# Substitutions in a minibinder against a hotdog domain protein

The target is a hotdog domain-containing protein from Gammaproteobacteria.

Target sequence: KQRRPADGFTYYLAGTDHTRFKRPVVPGDQLVMESRLLADRRGVMKFECQAFVDEDLACTSEITCMEREI

Starting minibinder: MVYVFVFRARDKDGKELAKTPAISRSLKLALLELFYMLAALGTRVRVPIKINETLTFKDADGNEYEFIATTADSIEEAEEFIKRVLKE

This is the structural model for those sequences.
Amino acid sequence: KQRRPADGFTYYLAGTDHTRFKRPVVPGDQLVMESRLLADRRGVMKFECQAFVDEDLACTSEITCMEREI
Amino acid sequence: MVYVFVFRARDKDGKELAKTPAISRSLKLALLELFYMLAALGTRVRVPIKINETLTFKDADGNEYEFIATTADSIEEAEEFIKRVLKE
């Protein structure tokens, strides 16, 4: 299960992969962001992430995070 | 002009759990910073984030999250903004 700051951990961005921008995002847009865990090994996690504006997919990316103790 | 993001989390007792500032010259790169900040919230999290607004929310355990997304005219102004926010 993914750990949260209340569990004494936070996450550090380690990398991105397969980043696609599907439409422009401008200041004032309302973003809905969604992430899905793809892998979690030894405190290194990879997520599939998507950002939507008005139900349109605006951005997708795979991000790699490192777990770090607070 | 740069984009400025600050994510803060506190537990139900007010203990600081996280402070994560970010400055980006590109809105596209700013979205990547948002993704990693939000990944800590769960495996399938939908959080409406509106740039140029401060958002606050709580989880079921009483932890409070504050997400600030704004713009500044320069990196120096962004750093000053971050200092002010993180003192709070």
């Amino acid at each position: 299960k993914q750990r949260r700051p209340a569990d004494g951990f936070t996450y550090y961005l380690a990398g991105t992969d397969h980043t696609r921008f599907k439409r422009p995002v401008v200041p004032g847009d309302q973003l809905v962001m969604e992430s899905r865990l793809l892998a979690d090994r030894r405190g290194v996690m990879k997520f599939e992430c998507q950002a939507f504006v008005d139900e349109d997919l605006a951005c997708t990316s795979e991000i790699t995070c490192m777990e770090r103790e607070i | 002009m740069v984009y400025v993001f600050v994510f803060r989390a506190r537990d139900k007792d007010g203990k600081e759990l996280a402070k994560t500032p970010a400055i980006s010259r590109s809105l596209k790169l700013a979205l990547l910073e948002l993704f990693y900040m939000l990944a800590a919230l769960g495996t399938r999290v939908r959080v409406p984030i509106k740039i140029n607004e401060t958002l606050t929310f709580k989880d079921a355990d009483g932890n409070e999250y504050e997400f600030i997304a704004t713009t500044a005219d320069s990196i120096e102004e962004a750093e000053e903004f971050i200092k002010r926010v993180l003192k709070e």

Nothing here was measured; every structure and every effect on binding is a model's prediction.

## 1. P48S

Binder Pro48, in strand 3, rests against target Gln30. P48S greatly strengthens predicted binding and becomes the baseline. Serine hydrogen-bonds to Gln30, and binder Thr43 and Val45 gain backbone hydrogen bonds with target Leu37 and Ser35. Proline suits strands poorly, so removing it probably helps this one pair with the target's.

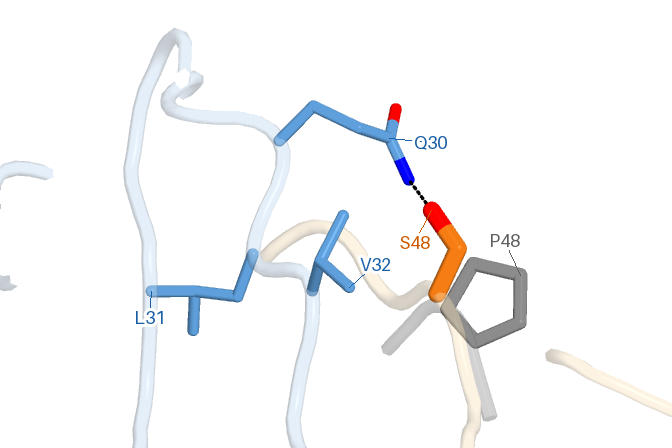
P48S beside target Gln30, Leu31 and Val32, with the old side chain gray, the new one orange and target residues blue. Throughout, dashed lines are the polar contacts of just the one model drawn; a bond that most other predictions lack is treated as absent in the text.

## 2. L27K + K50G

In the binder, helix 1 residue Leu27 touches target Val25 and Val26, while strand 3 residue Lys50 touches target Gly28 and Gln30. This mutant is predicted to bind far more loosely than the baseline and is dropped. Its placement is too uncertain to read contacts from. A charge against valines or a flexible glycine in the strand could be responsible.

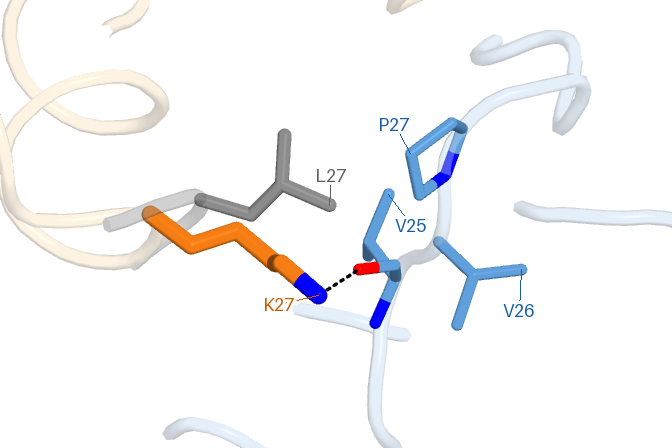
L27K with target Val25, Val26 and Pro27.

## 3. L38E

Binder Leu38, in helix 1, contacts target Met33. When L38E is introduced, predicted binding holds steady, so the baseline stays. Glutamate keeps that contact and hydrogen-bonds to target Ser35, but the pose shifts and binder Thr43 loses its backbone bond to target Leu37. Gains and losses may cancel.

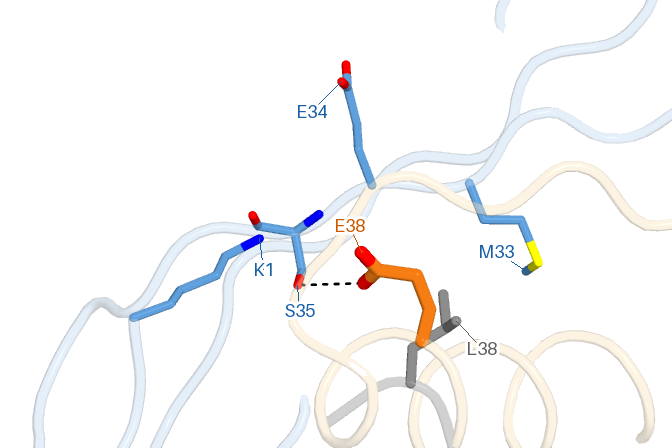
L38E with target Lys1, Met33, Glu34 and Ser35.

## 4. K50S

Binder Lys50 lies against target Gly28 and Gln30. The predicted verdict on K50S is an impaired binder, and lysine stays. Serine reaches Gln30 but not Gly28, suggesting that the longer side chain provides useful packing.

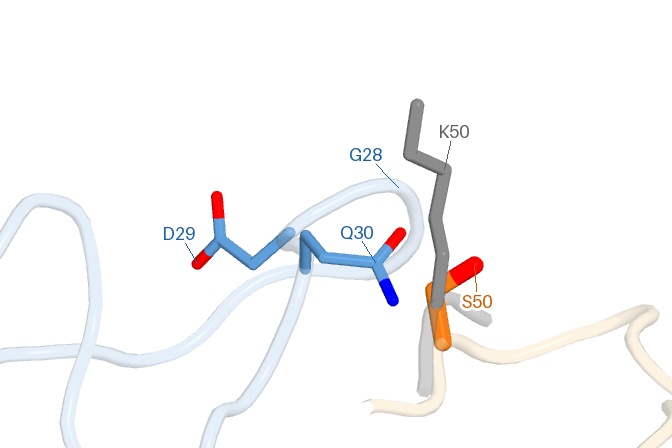
K50S with target Gly28, Asp29 and Gln30.

## 5. Y36R

Binder Tyr36, in helix 1, touches target Tyr12 and Leu13 and hydrogen-bonds to the backbone of target Tyr11. Swapped into the baseline, Y36R leaves predicted binding about the same and is not kept. Arginine preserves these interactions, so the aromatic ring seems dispensable.

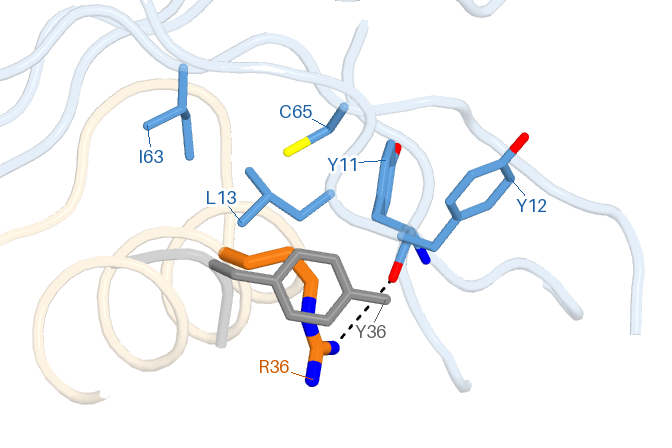
Y36R with target Tyr11, Tyr12, Leu13, Ile63 and Cys65.

## 6. Y3W + A40N

Binder Tyr3, in strand 1, contacts target Pro27, and binder Ala40, in helix 1, only grazes target Pro5 and Tyr11. Together the substitutions strengthen predicted binding and form the new baseline. Tryptophan covers target Val26 as well as Pro27, and asparagine settles against Pro5. Either could help by covering more surface, but neither is tested alone.

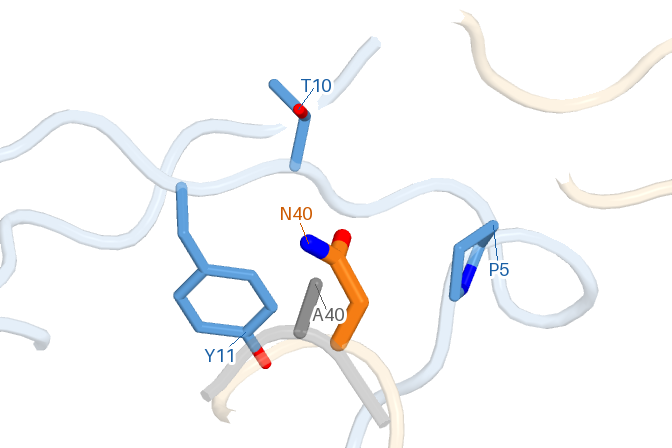
A40N with target Pro5, Thr10 and Tyr11.

## 7. L38R + R44L

Binder Leu38 now touches target Met33 and Ser35, while binder Arg44, in strand 3, just brushes target Ser35 and Arg36. The model rates this mutant much looser than the baseline, and it is discarded. Arg38 hydrogen-bonds to Ser35 but leaves Met33, Leu44 makes little contact, and binder Thr43 loses its backbone bond to target Leu37. Lost nonpolar packing may matter, though either substitution could carry the cost.

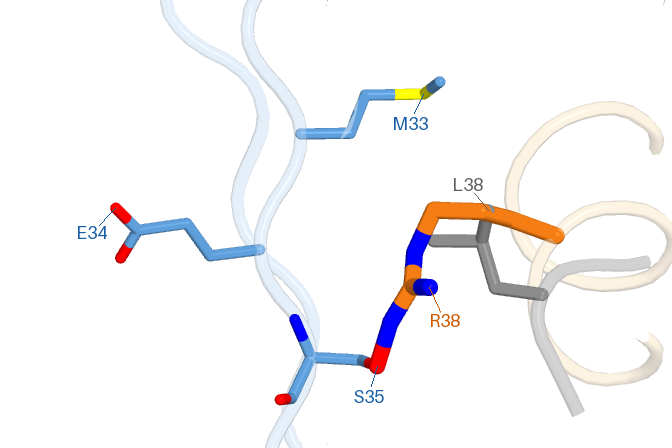
L38R with target Met33, Glu34 and Ser35.

## 8. I49T

Binder Ile49, in strand 3, shares a backbone hydrogen bond with target Leu31. With I49T introduced, predicted binding declines, so isoleucine stays. Threonine keeps that bond and adds one to target Gln30, but binder Val47 stops touching target Met33 and binder Ile51 loses its backbone bond to target Gly28. The smaller, more polar side chain may unsettle its neighbors.

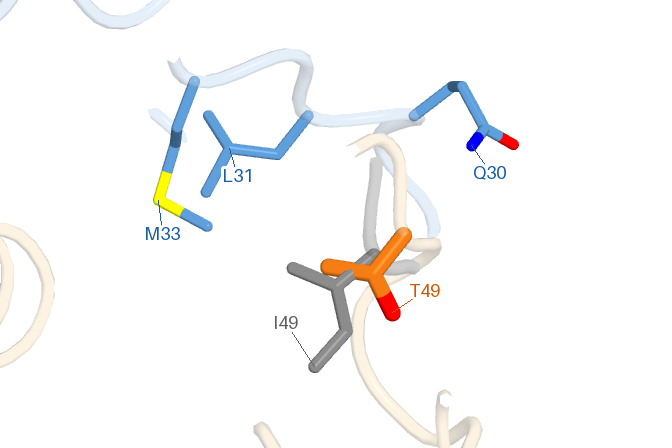
I49T with target Gln30, Leu31 and Met33.

## 9. A39G + D61E

Binder Ala39, in helix 1, sits against target Tyr11 and Phe47, and binder Asp61, in a loop, forms a salt bridge with target Arg4. The predicted verdict is a badly impaired binder, which is set aside. Glu61 keeps the bridge, whereas Gly39 loses both aromatic contacts and gains a backbone hydrogen bond to target Gln2. Glycine, which also destabilizes helices, is the likelier cause, though it is not isolated.

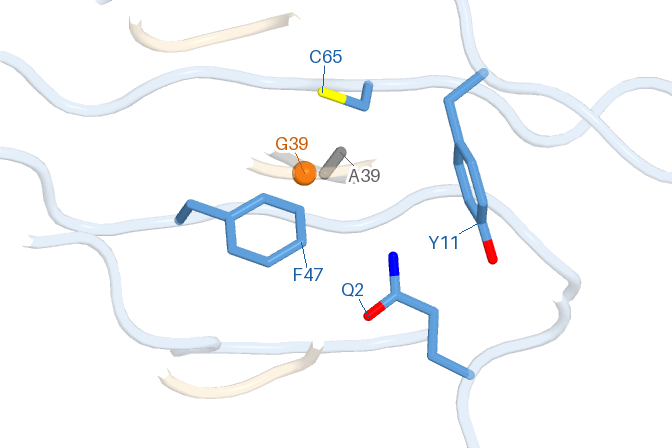
A39G with target Gln2, Tyr11, Phe47 and Cys65.

## 10. I51L

Binder Ile51, in strand 3, touches target Pro27 and pairs with the backbone of target Gly28 and Asp29. Swapped in, I51L impairs predicted binding and is not retained. Leucine keeps these interactions and reaches target Leu31, but binder Met1 and Val47 lose contact with target Pro27 and Met33, respectively. Isoleucine's β-branched shape may suit the strand better.

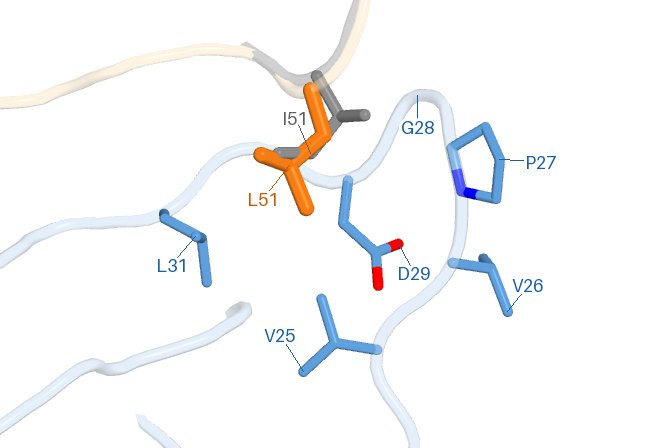
I51L with target Val25, Val26, Pro27, Gly28, Asp29 and Leu31.

## 11. L38V

Binder Leu38 still contacts target Met33 and Ser35. L38V strengthens predicted binding and joins the baseline. Valine touches only Met33, while binder Phe35 gains contact with Met33, binder Phe7 meets target Pro5, and binder Asn40 hydrogen-bonds to the backbone of target Arg3. A compact side chain may let the helix seat better, although glutamate's tolerance shows that it is not essential.

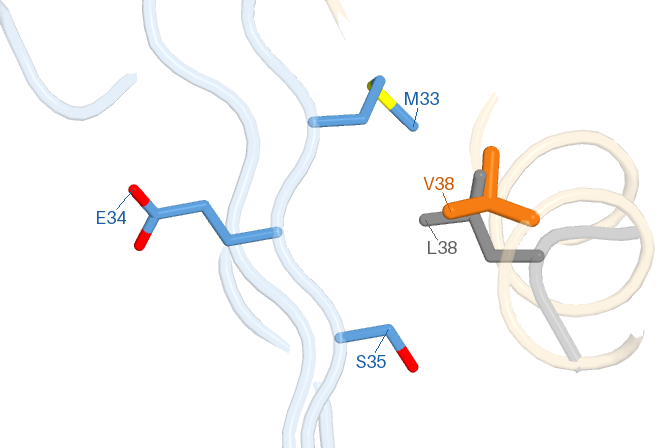
L38V with target Met33, Glu34 and Ser35.

## 12. A39P

Binder Ala39 nestles against target Tyr11 and Phe47. The A39P mutant is expected to bind far more loosely than the baseline and is dropped. Proline keeps both contacts, but neighboring binder Asn40 loses its hydrogen bonds to the target backbone at Arg3 and Tyr11. Proline probably distorts the helix, and the glycine mutant is also consistent with a need for regular helical geometry here.

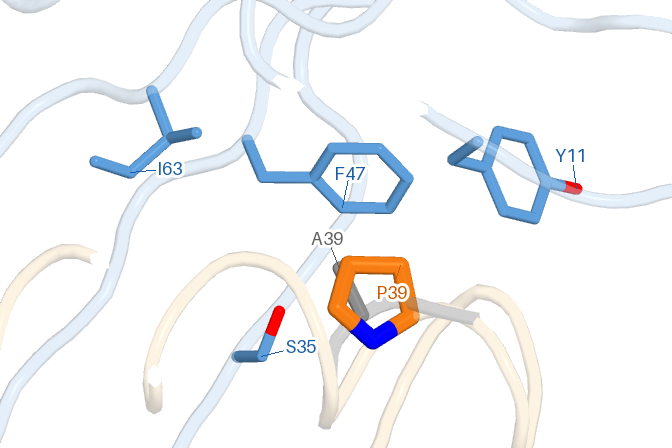
A39P with target Tyr11, Ser35, Phe47 and Ile63.

## 13. L27A + E88Q

Binder Leu27 touches target Val25, while the binder's terminal Glu88 has no lasting target contact. When both substitutions are introduced, predicted binding declines, and neither is kept. Ala27 hardly reaches Val25, Gln88 remains uninvolved, and binder Asn40 loses its bond to target Tyr11. The shortened hydrophobic side chain is the more plausible cause, but is not tested separately.

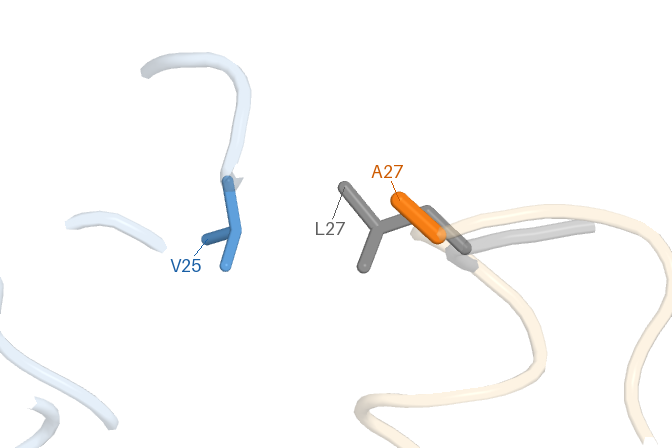
L27A with target Val25.

## 14. R46E

Binder Arg46, in strand 3, lies across target Val32 and Glu34, forming a salt bridge with the latter. The predicted verdict on R46E is a weaker binder, so arginine stays. Glutamate retains the packing but puts a negative charge beside Glu34, probably turning attraction into repulsion.

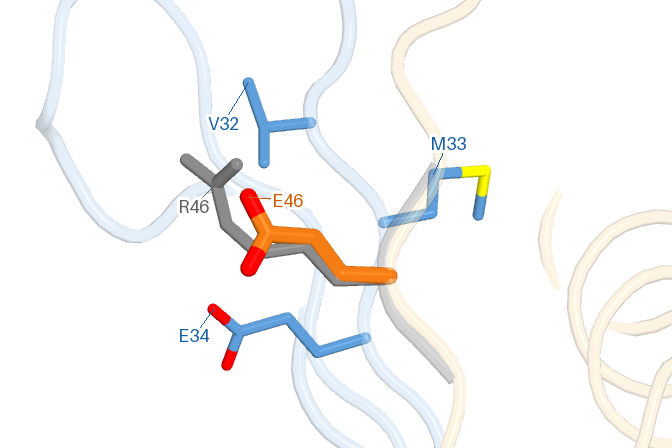
R46E with target Val32, Met33 and Glu34.

## 15. Y36A

Binder Tyr36 now spreads over target Tyr11, Tyr12 and Leu13. Swapped into the baseline, Y36A boosts predicted binding and is carried forward. Alanine touches only Leu13, which binder Glu33 now also meets, and several other contacts disappear. The contacts do not explain the gain, though alanine's preference for helices may contribute.

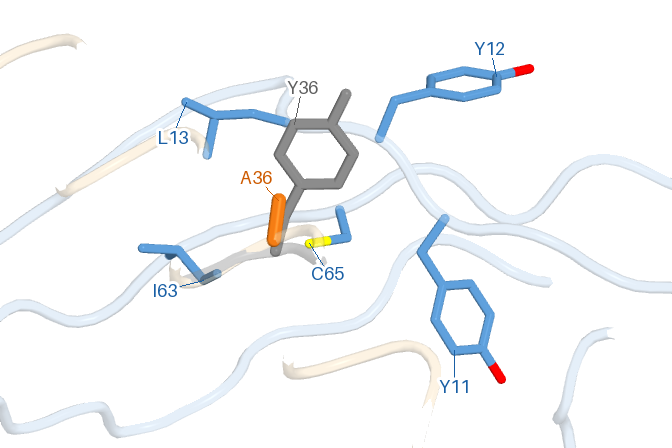
Y36A with target Tyr11, Tyr12, Leu13, Ile63 and Cys65.

## 16. A18D

Binder Ala18, in strand 2, touches target Pro5. A18D weakens predicted binding and is not adopted. Aspartate adds contact with target Ile70 and a hydrogen bond to target Thr10, while binder Asn40 leaves Pro5. The new bond may not repay the cost of placing a charge among nonpolar residues.

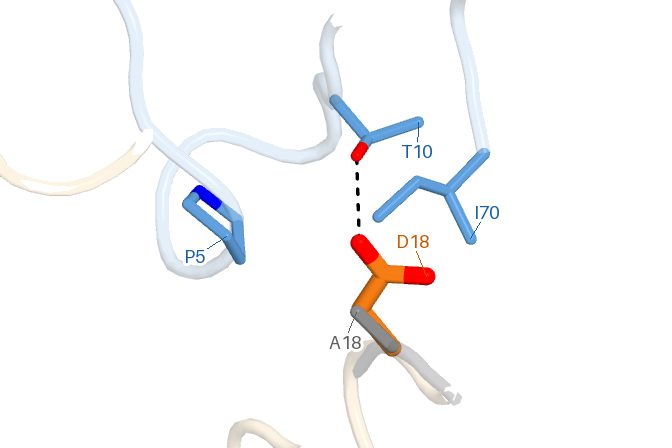
A18D with target Pro5, Thr10 and Ile70.

## The final design and what the target wants

The best design carries Y3W + Y36A + L38V + A40N + P48S. It is predicted to bind far better than the start, with a confidently modelled interface.

Final sequence: MVWVFVFRARDKDGKELAKTPAISRSLKLALLELFAMVANLGTRVRVSIKINETLTFKDADGNEYEFIATTADSIEEAEEFIKRVLKE

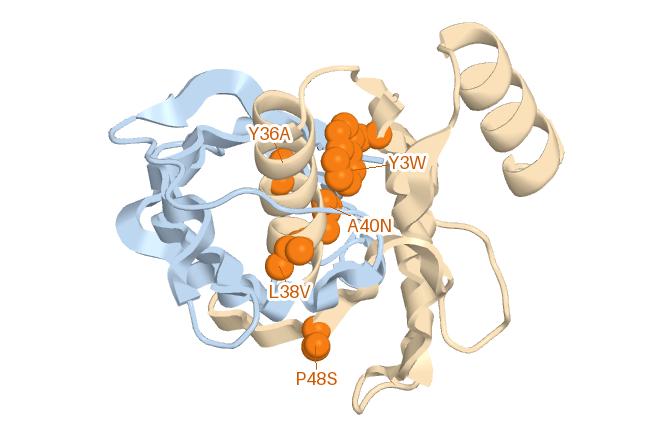
The final complex, with the target pale blue, the binder pale orange and side chains that differ from the start as orange spheres.

The predictions favor a binder strand, here residues 43 to 51, paired along target Gly28 to Leu37. It does best with serine rather than proline at 48, isoleucine at 49 and 51, a long side chain at 50, and a positive charge at 46 facing target Glu34.

They also favor a largely nonpolar face on helix 1. Binder Leu27 meets target Val25, and binder Phe35, never varied, lies among target Met33, Cys49, Ala51, Cys59 and Ile63. Small side chains suit this helix's end: alanine at 36 and 39, and valine at 38. Binder Trp3, over target Val26 and Pro27, and Asn40, by target Pro5 and Tyr11, are supported only as a pair. Binder Asp59 and Asp61 bridge to target Arg4.

The predictions argue against proline and probably glycine at binder position 39, and against acidic residues at 18 or 46. Extra hydrogen bonds are no guarantee either, since several mutants gain them without any predicted benefit.